Designing a minibinder against an Aeromonas ArsR family regulator

The target is an ArsR family transcriptional regulator from Aeromonas, or possibly one domain of it.

Target sequence: MSGKEFVLEDQRLIILKELKDQNGYETNDSILDVVLESWGHRISRDAVRTQICWLEEQNLVTTRTMGEYLIAKLTSRGFDVAKGDATVPGVKKPRPE

Starting minibinder, 63 residues: SYKLIIKTSEKIMETIDQIKALITKTNPDAKRAAVYKVLTDLQSYKVRFKNIKVRAEAGLAAQ

Computed backbone of the complex, before any changes:
């Protein structure tokens, strides 16, 4: 397993945890890009969208568009993974609360 | 000082929340798409001040 894979797994957990903390369990790719940057992940907005789409393929989020923004919303399973109550290969396991 | 940075950041984030709440209350339907960018920008600033606060807290703890 490469260090790149660990980085992607961390980015995915950060996204899920941020969605869990947002009103309505949703936010857009522009906000998630800023959140990821604050945790040390400087990636393009296109790379953020790639991670959002990956999470959707795993049924951890749903998506919709609003103008130039891609909006991600947690599913029930995505909430459980963000909380640490479920595990999905490709997402870093969150620390105990 | 780190304490001043922390207090100022907290006040700014609180003010951002108040502004976002007022904008959302006054723009429920007809301007939702047009307002969304402003709300997004405000949330982005809030995230940046949260990071500034966290870094200042780490600095204070290291003294």
């Amino acid at each position: 397993m490469s260090g790149k894979e660990f980085v992607l797994e961390d980015q995915r957990l950060i996204i899920l945890k941020e969605l869990k903390d947002q009103n309505g369990y949703e936010t857009n790719d522009s906000i998630l890009d800023v959140v990821l940057e604050s945790w040390g992940h400087r990636i393009s907005r296109d790379a953020v969208r790639t991670q959002i789409c990956w999470l959707e393929e795993q049924n951890l989020v749903t998506t919709r568009t609003m103008g130039e923004y891609l909006i991600a919303k947690l599913t029930s399973r995505g909430f459980d993974v963000a909380k640490g109550d479920a595990t999905v290969p490709g997402v870093k396991k969150p620390r105990p609360e | 000082s780190y304490k001043l940075i922390i207090k100022t950041s907290e006040k700014i984030m609180e003010t951002i929340d108040q502004i976002k709440a007022l904008i959302t209350k006054t723009n429920p339907d007809a301007k939702r798409a047009a307002v969304y960018k402003v709300l997004t920008d405000l949330q982005s600033y809030k995230v940046r001040f949260k990071n500034i606060k966290v870094r200042a807290e780490a600095g204070l703890a290291a003294q």

The site on the target has a helical part, which includes Ser30, Ile31, Val34, Val35, Glu37, Ser38 and Trp39, and a strand part made up of Asn28, Met66, Tyr69 and Ile71. Loops contribute Gln22 and Gly67. The binder meets this surface with its second helix, where every edited residue sits unless stated otherwise.

However believable they look, all structures and binding effects here are computed, not measured. Each trial edits the current lead, meaning the best design so far, and is compared with it. Edits are carried forward only when the variant becomes the current lead.

1. The first trial is T40W. Binder Thr40 hydrogen bonds to target Asn28 and rests against target Ile31 and Tyr69. Computed binding goes down sharply, and the starting design remains the current lead. The variant cannot be placed reliably on the target, so its contacts are unknown. The indole ring is probably too large for the space that threonine fills, and it cannot reproduce the small polar hydroxyl.

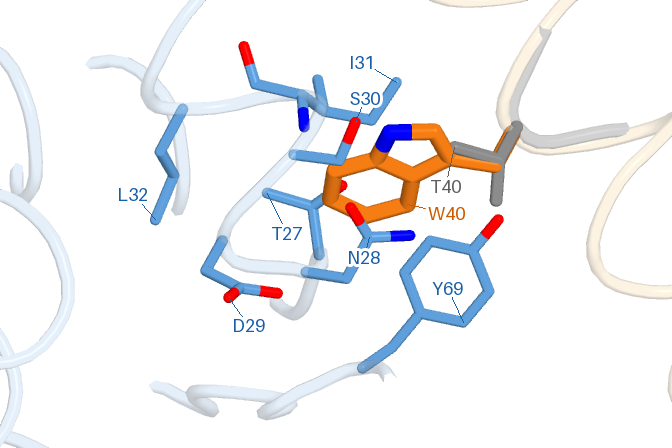
T40W overlaid on the earlier pose near target Asn28, Ile31 and Tyr69, with the old side chain in gray, the new one in orange and target residues in blue. Dashes in these pictures mark polar contacts in a single prediction; the text counts only contacts that most of the models share.

2. The edit Q43H replaces a binder glutamine that lies against target Ile31. It is predicted to be strongly deleterious and is dropped. No dependable model of the complex emerges. One reading is that a flexible glutamine can follow the surface of the isoleucine in a way that a rigid ring cannot.

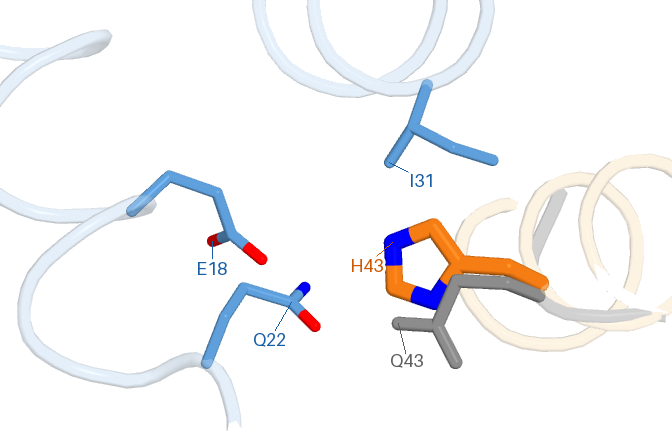
Q43H overlaid on the earlier pose, with target Glu18, Gln22 and Ile31.

3. In R32V+K37Y+T40H, two edits fall at the margin, where binder Arg32 grazes target Met66 and binder Lys37 grazes target Tyr69. The third replaces the threonine that contacts target Asn28, Ile31 and Tyr69. Computed binding falls steeply, and the set is discarded. The binder's position becomes uncertain. Losing Thr40 is a reasonable suspect given trial 1, but the three effects cannot be separated.

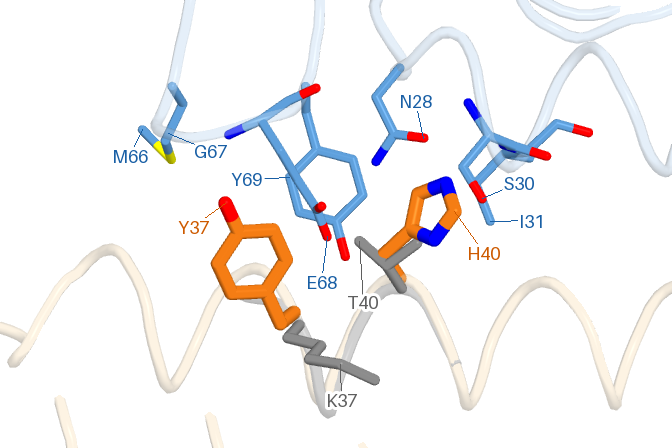
T40H and K37Y overlaid on the earlier pose, with target Asn28, Ile31, Met66 and Tyr69.

4. R48N changes a binder arginine that leans on target Val34 and forms a salt bridge with target Glu37. Computed binding goes down, so the arginine stays. The asparagine only brushes Val34, the salt bridge is gone, and the binder shifts on the target. A short, neutral side chain seems to lack the reach and charge that suit this spot.

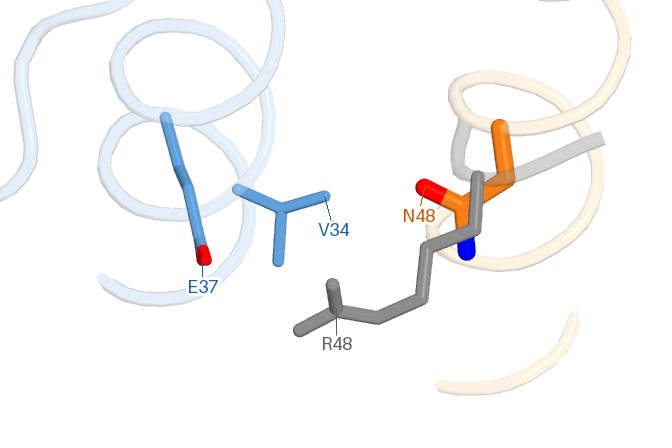
R48N beside target Val34 and Glu37.

5. With T40L, the binder threonine that bonds to target Asn28 and touches Ile31 and Tyr69 becomes leucine. The edit is predicted to be deleterious, though less so than tryptophan, and is not kept. Again there is no trustworthy pose. Leucine might seem suited to the two hydrophobic neighbours, but it is bulkier than threonine and its side chain cannot hydrogen bond. Either difference could matter.

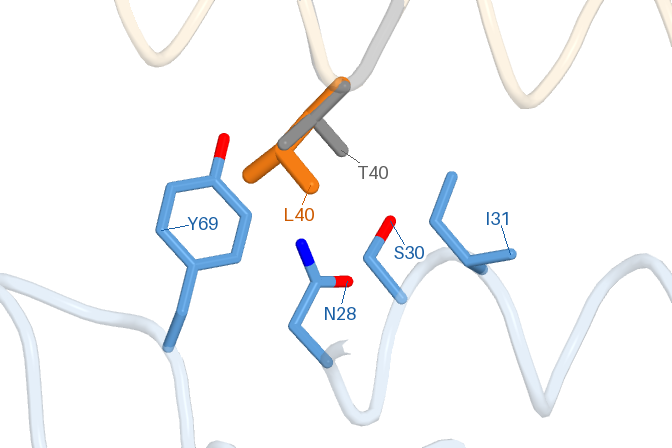
T40L overlaid on the earlier pose, with target Asn28, Ser30, Ile31 and Tyr69.

6. Y36I alters binder Tyr36, which hydrogen bonds to target Asn28 and nestles among Asn28, Met66, Tyr69 and Ile71 on the strands. The result is a large drop in computed binding, and the tyrosine is retained. The variant's placement is too uncertain to assign contacts. Hydrophobicity alone appears insufficient here, since isoleucine offers neither a broad ring nor a hydroxyl.

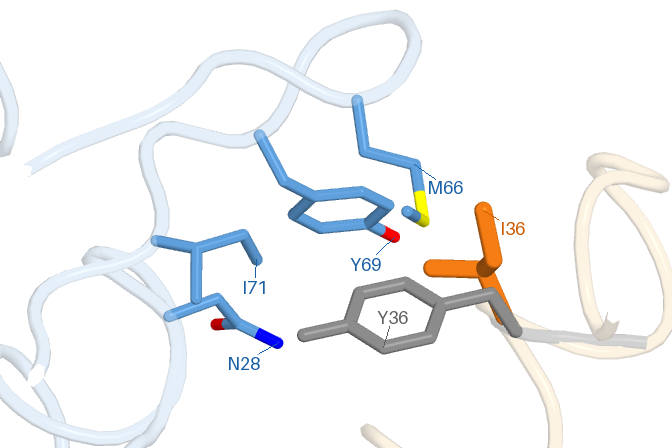
Y36I among target Asn28, Met66, Tyr69 and Ile71.

7. Y36A+K37H+R48H replaces three binder residues: the tyrosine on the target's strands, the lysine that grazes target Tyr69, and the arginine on target Val34 and Glu37. The combination is predicted to be strongly deleterious, leaving the current lead unchanged. No reliable complex is obtained. The loss agrees with the single edits at positions 36 and 48, although each edit's share is unknown.

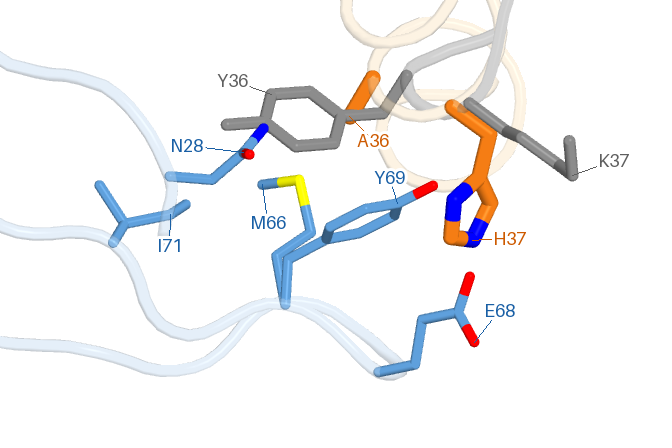
Y36A and K37H overlaid on the earlier pose, with target Asn28, Met66, Tyr69 and Ile71.

8. V54R lies farther along the helix, where binder Val54 makes no consistent contact with the target. Computed binding goes up sharply, and this variant becomes the current lead. The arginine hydrogen bonds to the backbone of target Ser38 and lies against target Trp39. Its length probably lets it reach a surface that valine cannot, and its guanidinium group is well suited to both backbone carbonyls and aromatic rings.

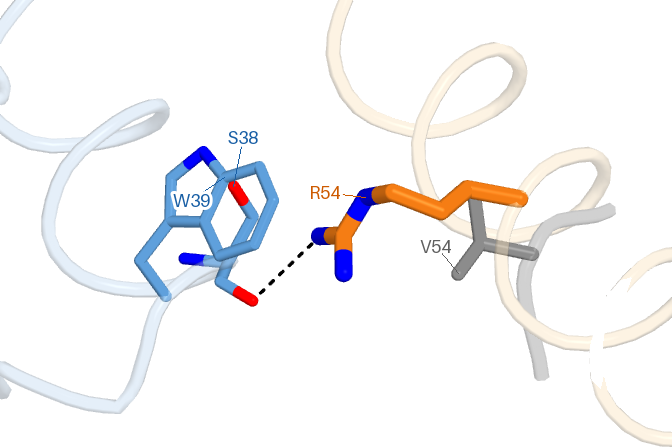
V54R beside target Ser38 and Trp39.

9. Next comes K37T+V47L+R48A. In the current lead, binder Lys37 grazes target Tyr69, binder Val47 sits against target Val34 and Val35, and binder Arg48 leans on Val34. Computed binding goes down a long way, and none of the edits is kept. The threonine still grazes Tyr69, the leucine keeps only Val34, and the alanine has no lasting contact. Elsewhere, binder Asn51 loses its contact with target Ser38, and binder Arg54 loses its bond to that residue's backbone. Binder Arg32 settles against target Met66 and binder Gln43 bonds to target Gln22, apparently without making up the difference. A poorer fit along the target's helical surface is a likely cause, but no single edit can be blamed.

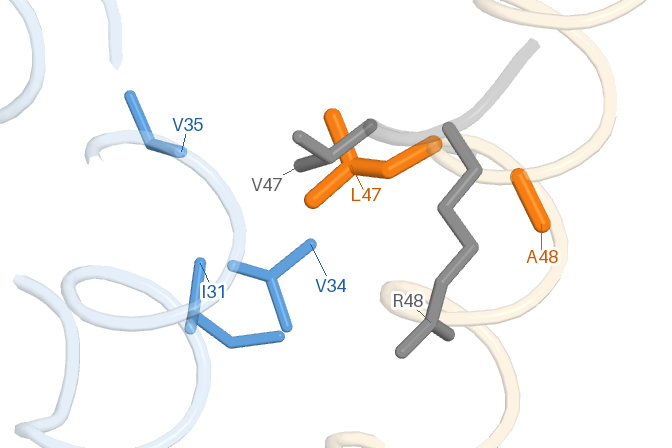
V47L and R48A with target Ile31, Val34 and Val35.

10. R54L puts leucine in place of the binder arginine that engages target Trp39 and the Ser38 backbone. It is predicted to be strongly deleterious, so Arg54 remains. The leucine finds no stable partner, the binder shifts, and binder Tyr36 loses its hydrogen bond to target Asn28. Since valine also makes no lasting contact here, the position seems to call for length and a hydrogen bond donor.

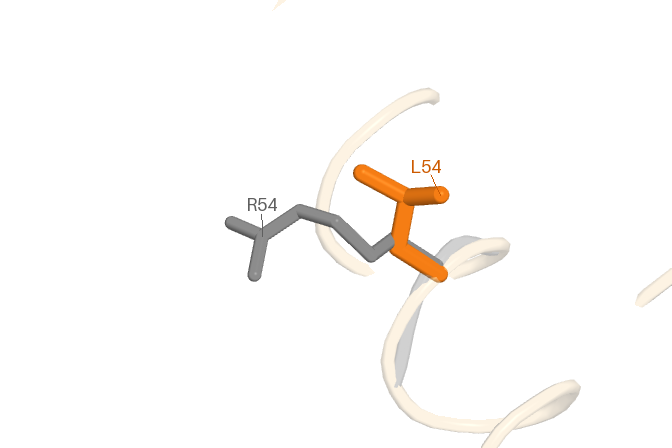
R54L, with the earlier binder overlaid on the new pose and no target residue near enough to draw.

11. N51Q adds one methylene to binder Asn51, which rests against target Ser38. Computed binding goes up, and the current lead now carries N51Q+V54R. The glutamine keeps the contact and adds a hydrogen bond to the Ser38 backbone. It may simply fit here better than asparagine does, as the appearance of a bond does not prove that the bond causes the gain.

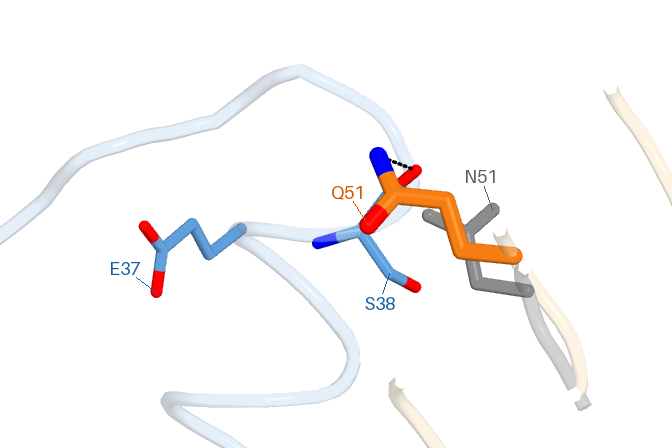
N51Q beside target Glu37 and Ser38.

12. Y36E+K50I+R54L spans the interface. Binder Tyr36 covers the target's strands, binder Lys50 lightly touches target Glu18, and binder Arg54 meets target Ser38 and Trp39. Computed binding drops heavily, and the variant is set aside. It has no well-defined position on the target. Trials 6 and 10 suggest that it loses an anchor at each end, while the effect of K50I remains unknown.

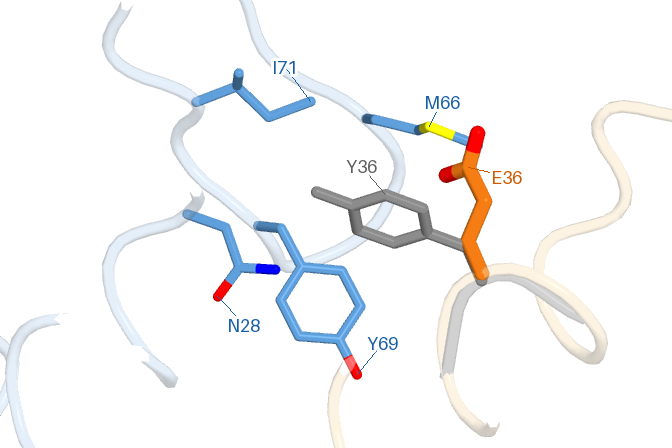
Y36E overlaid on the earlier pose, with target Asn28, Met66, Tyr69 and Ile71.

13. Q43F exchanges the binder glutamine on target Ile31 for phenylalanine. The edit is predicted to be strongly deleterious and is not carried forward. The ring touches both Ile31 and target Gln22, so the contacts do not explain the loss. Taken with histidine in trial 2, the result suggests that rigid aromatic side chains suit this position poorly.

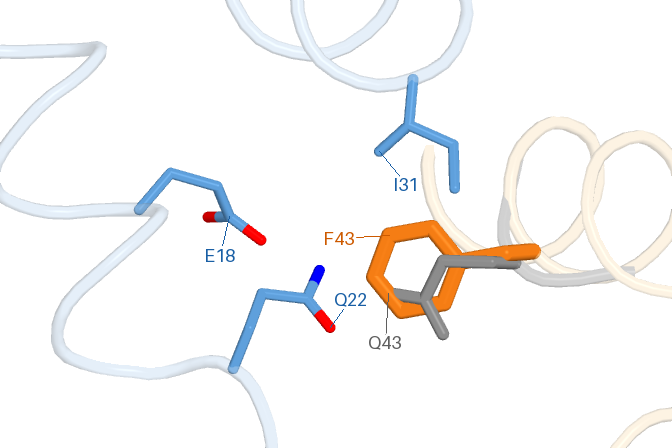
Q43F with target Glu18, Gln22 and Ile31.

14. In R32K+A33E+S44K, binder Arg32 and Ala33 have no consistent target contact in the current lead, and binder Ser44 only skims target Ile31 and Val34. The set is predicted to be beneficial, and all three edits join the current lead. Binder Lys44 hydrogen bonds to target Ser30 and lies across Ser30, Ile31 and Val34. Binder Glu33 rests on target Gly67, and binder Lys32 grazes target Met66. Lys44 plausibly helps by covering hydrophobic surface with its long stem while offering a polar tip, but no variant tests it alone.

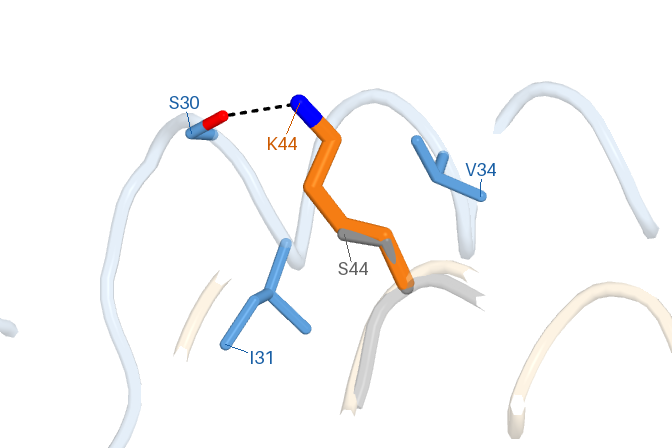
S44K with target Ser30, Ile31 and Val34.

15. A30P falls in the binder loop before the second helix, where Ala30 has no regular contact with the target. Computed binding is essentially unchanged, and the current lead keeps its alanine. The proline just brushes target Met66. This peripheral position apparently tolerates a stiffer backbone without gaining from it.

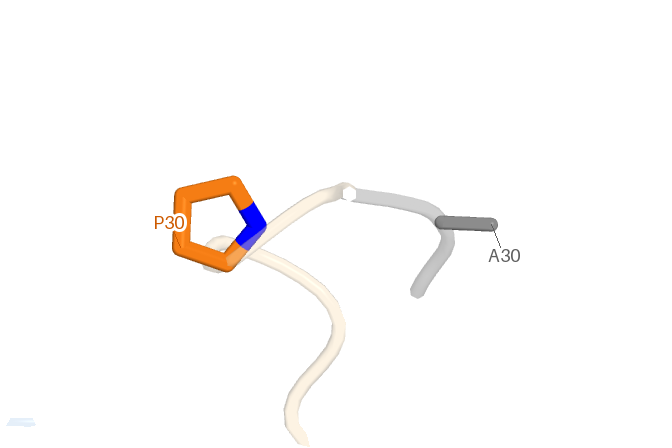
A30P, with the earlier binder overlaid on the new pose and no target residue near enough to draw.

16. Q51A trims the binder glutamine that touches target Ser38 and bonds to its backbone. The edit is predicted to be neutral, so Gln51 stays. The alanine still touches Ser38 but makes no hydrogen bond, and binder Arg54 loses its bond to the Ser38 side chain. These bonds therefore seem dispensable in this background, and the gain in trial 11 may owe as much to removing asparagine as to adding glutamine.

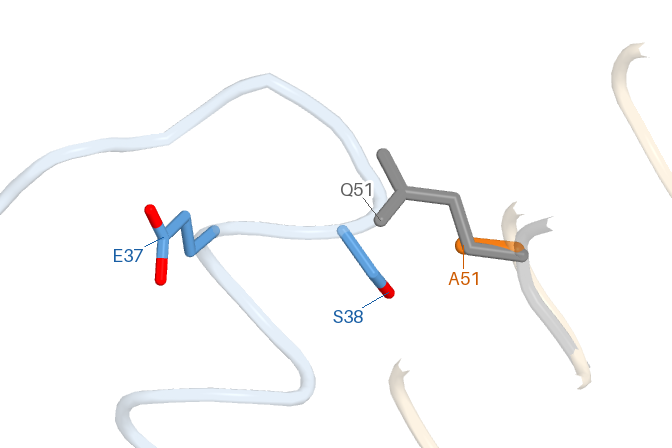
Q51A beside target Glu37 and Ser38.

17. K32D reverses the charge of binder Lys32, which grazes target Met66. Computed binding holds about level, and the edit is not adopted. The aspartate makes the same slight contact, while binder Glu33 comes away from target Gly67. Neither the charge at position 32 nor that loop contact appears to count for much.

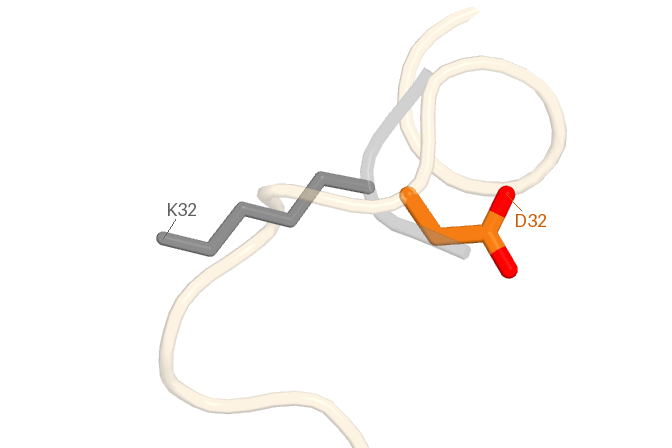
K32D, with no target residue near enough to draw.

The best design overall is the one from trial 14. It carries R32K+A33E+S44K+N51Q+V54R, and its computed binding is far above that of the start.

Final sequence: SYKLIIKTSEKIMETIDQIKALITKTNPDAKKEAVYKVLTDLQKYKVRFKQIKRRAEAGLAAQ

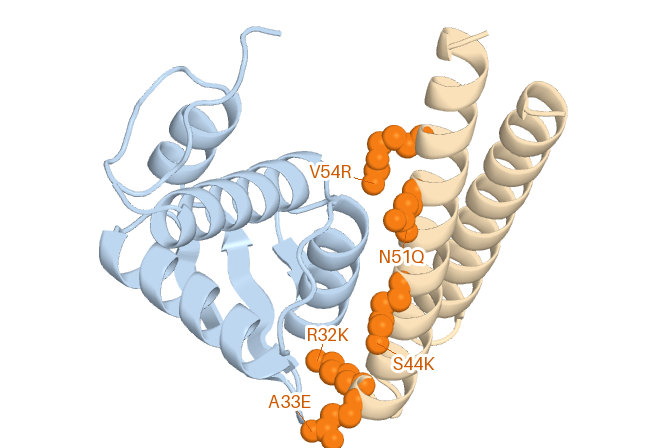
The final complex, with the target in pale blue, the binder in pale orange and the side chains that differ from the start as orange spheres.

For this target, the predictions favor a binder helix anchored at both ends of the site. At one end they favor tyrosine at binder position 36, with its ring on the target's strands and a hydrogen bond to target Asn28. At the other they favor arginine at position 54, long enough to reach target Trp39 and the Ser38 backbone.

Between the anchors, the preferred binder residues are a small, polar Thr40 beside target Asn28, a flexible Gln43 on target Ile31, and a long, positive Arg48 by target Val34 and Glu37. Binder Lys44 and Val47 cover the hydrophobic part of the target's helical surface in the best model, although both positions are tested only in combinations. Position 51 does about equally well with glutamine or alanine, and positions 30 and 32 tolerate the single edits tried.

The predictions argue against bulkier residues at binder position 40, aromatic rings at 43, a short neutral side chain at 48, and aliphatic replacements for Tyr36 or Arg54.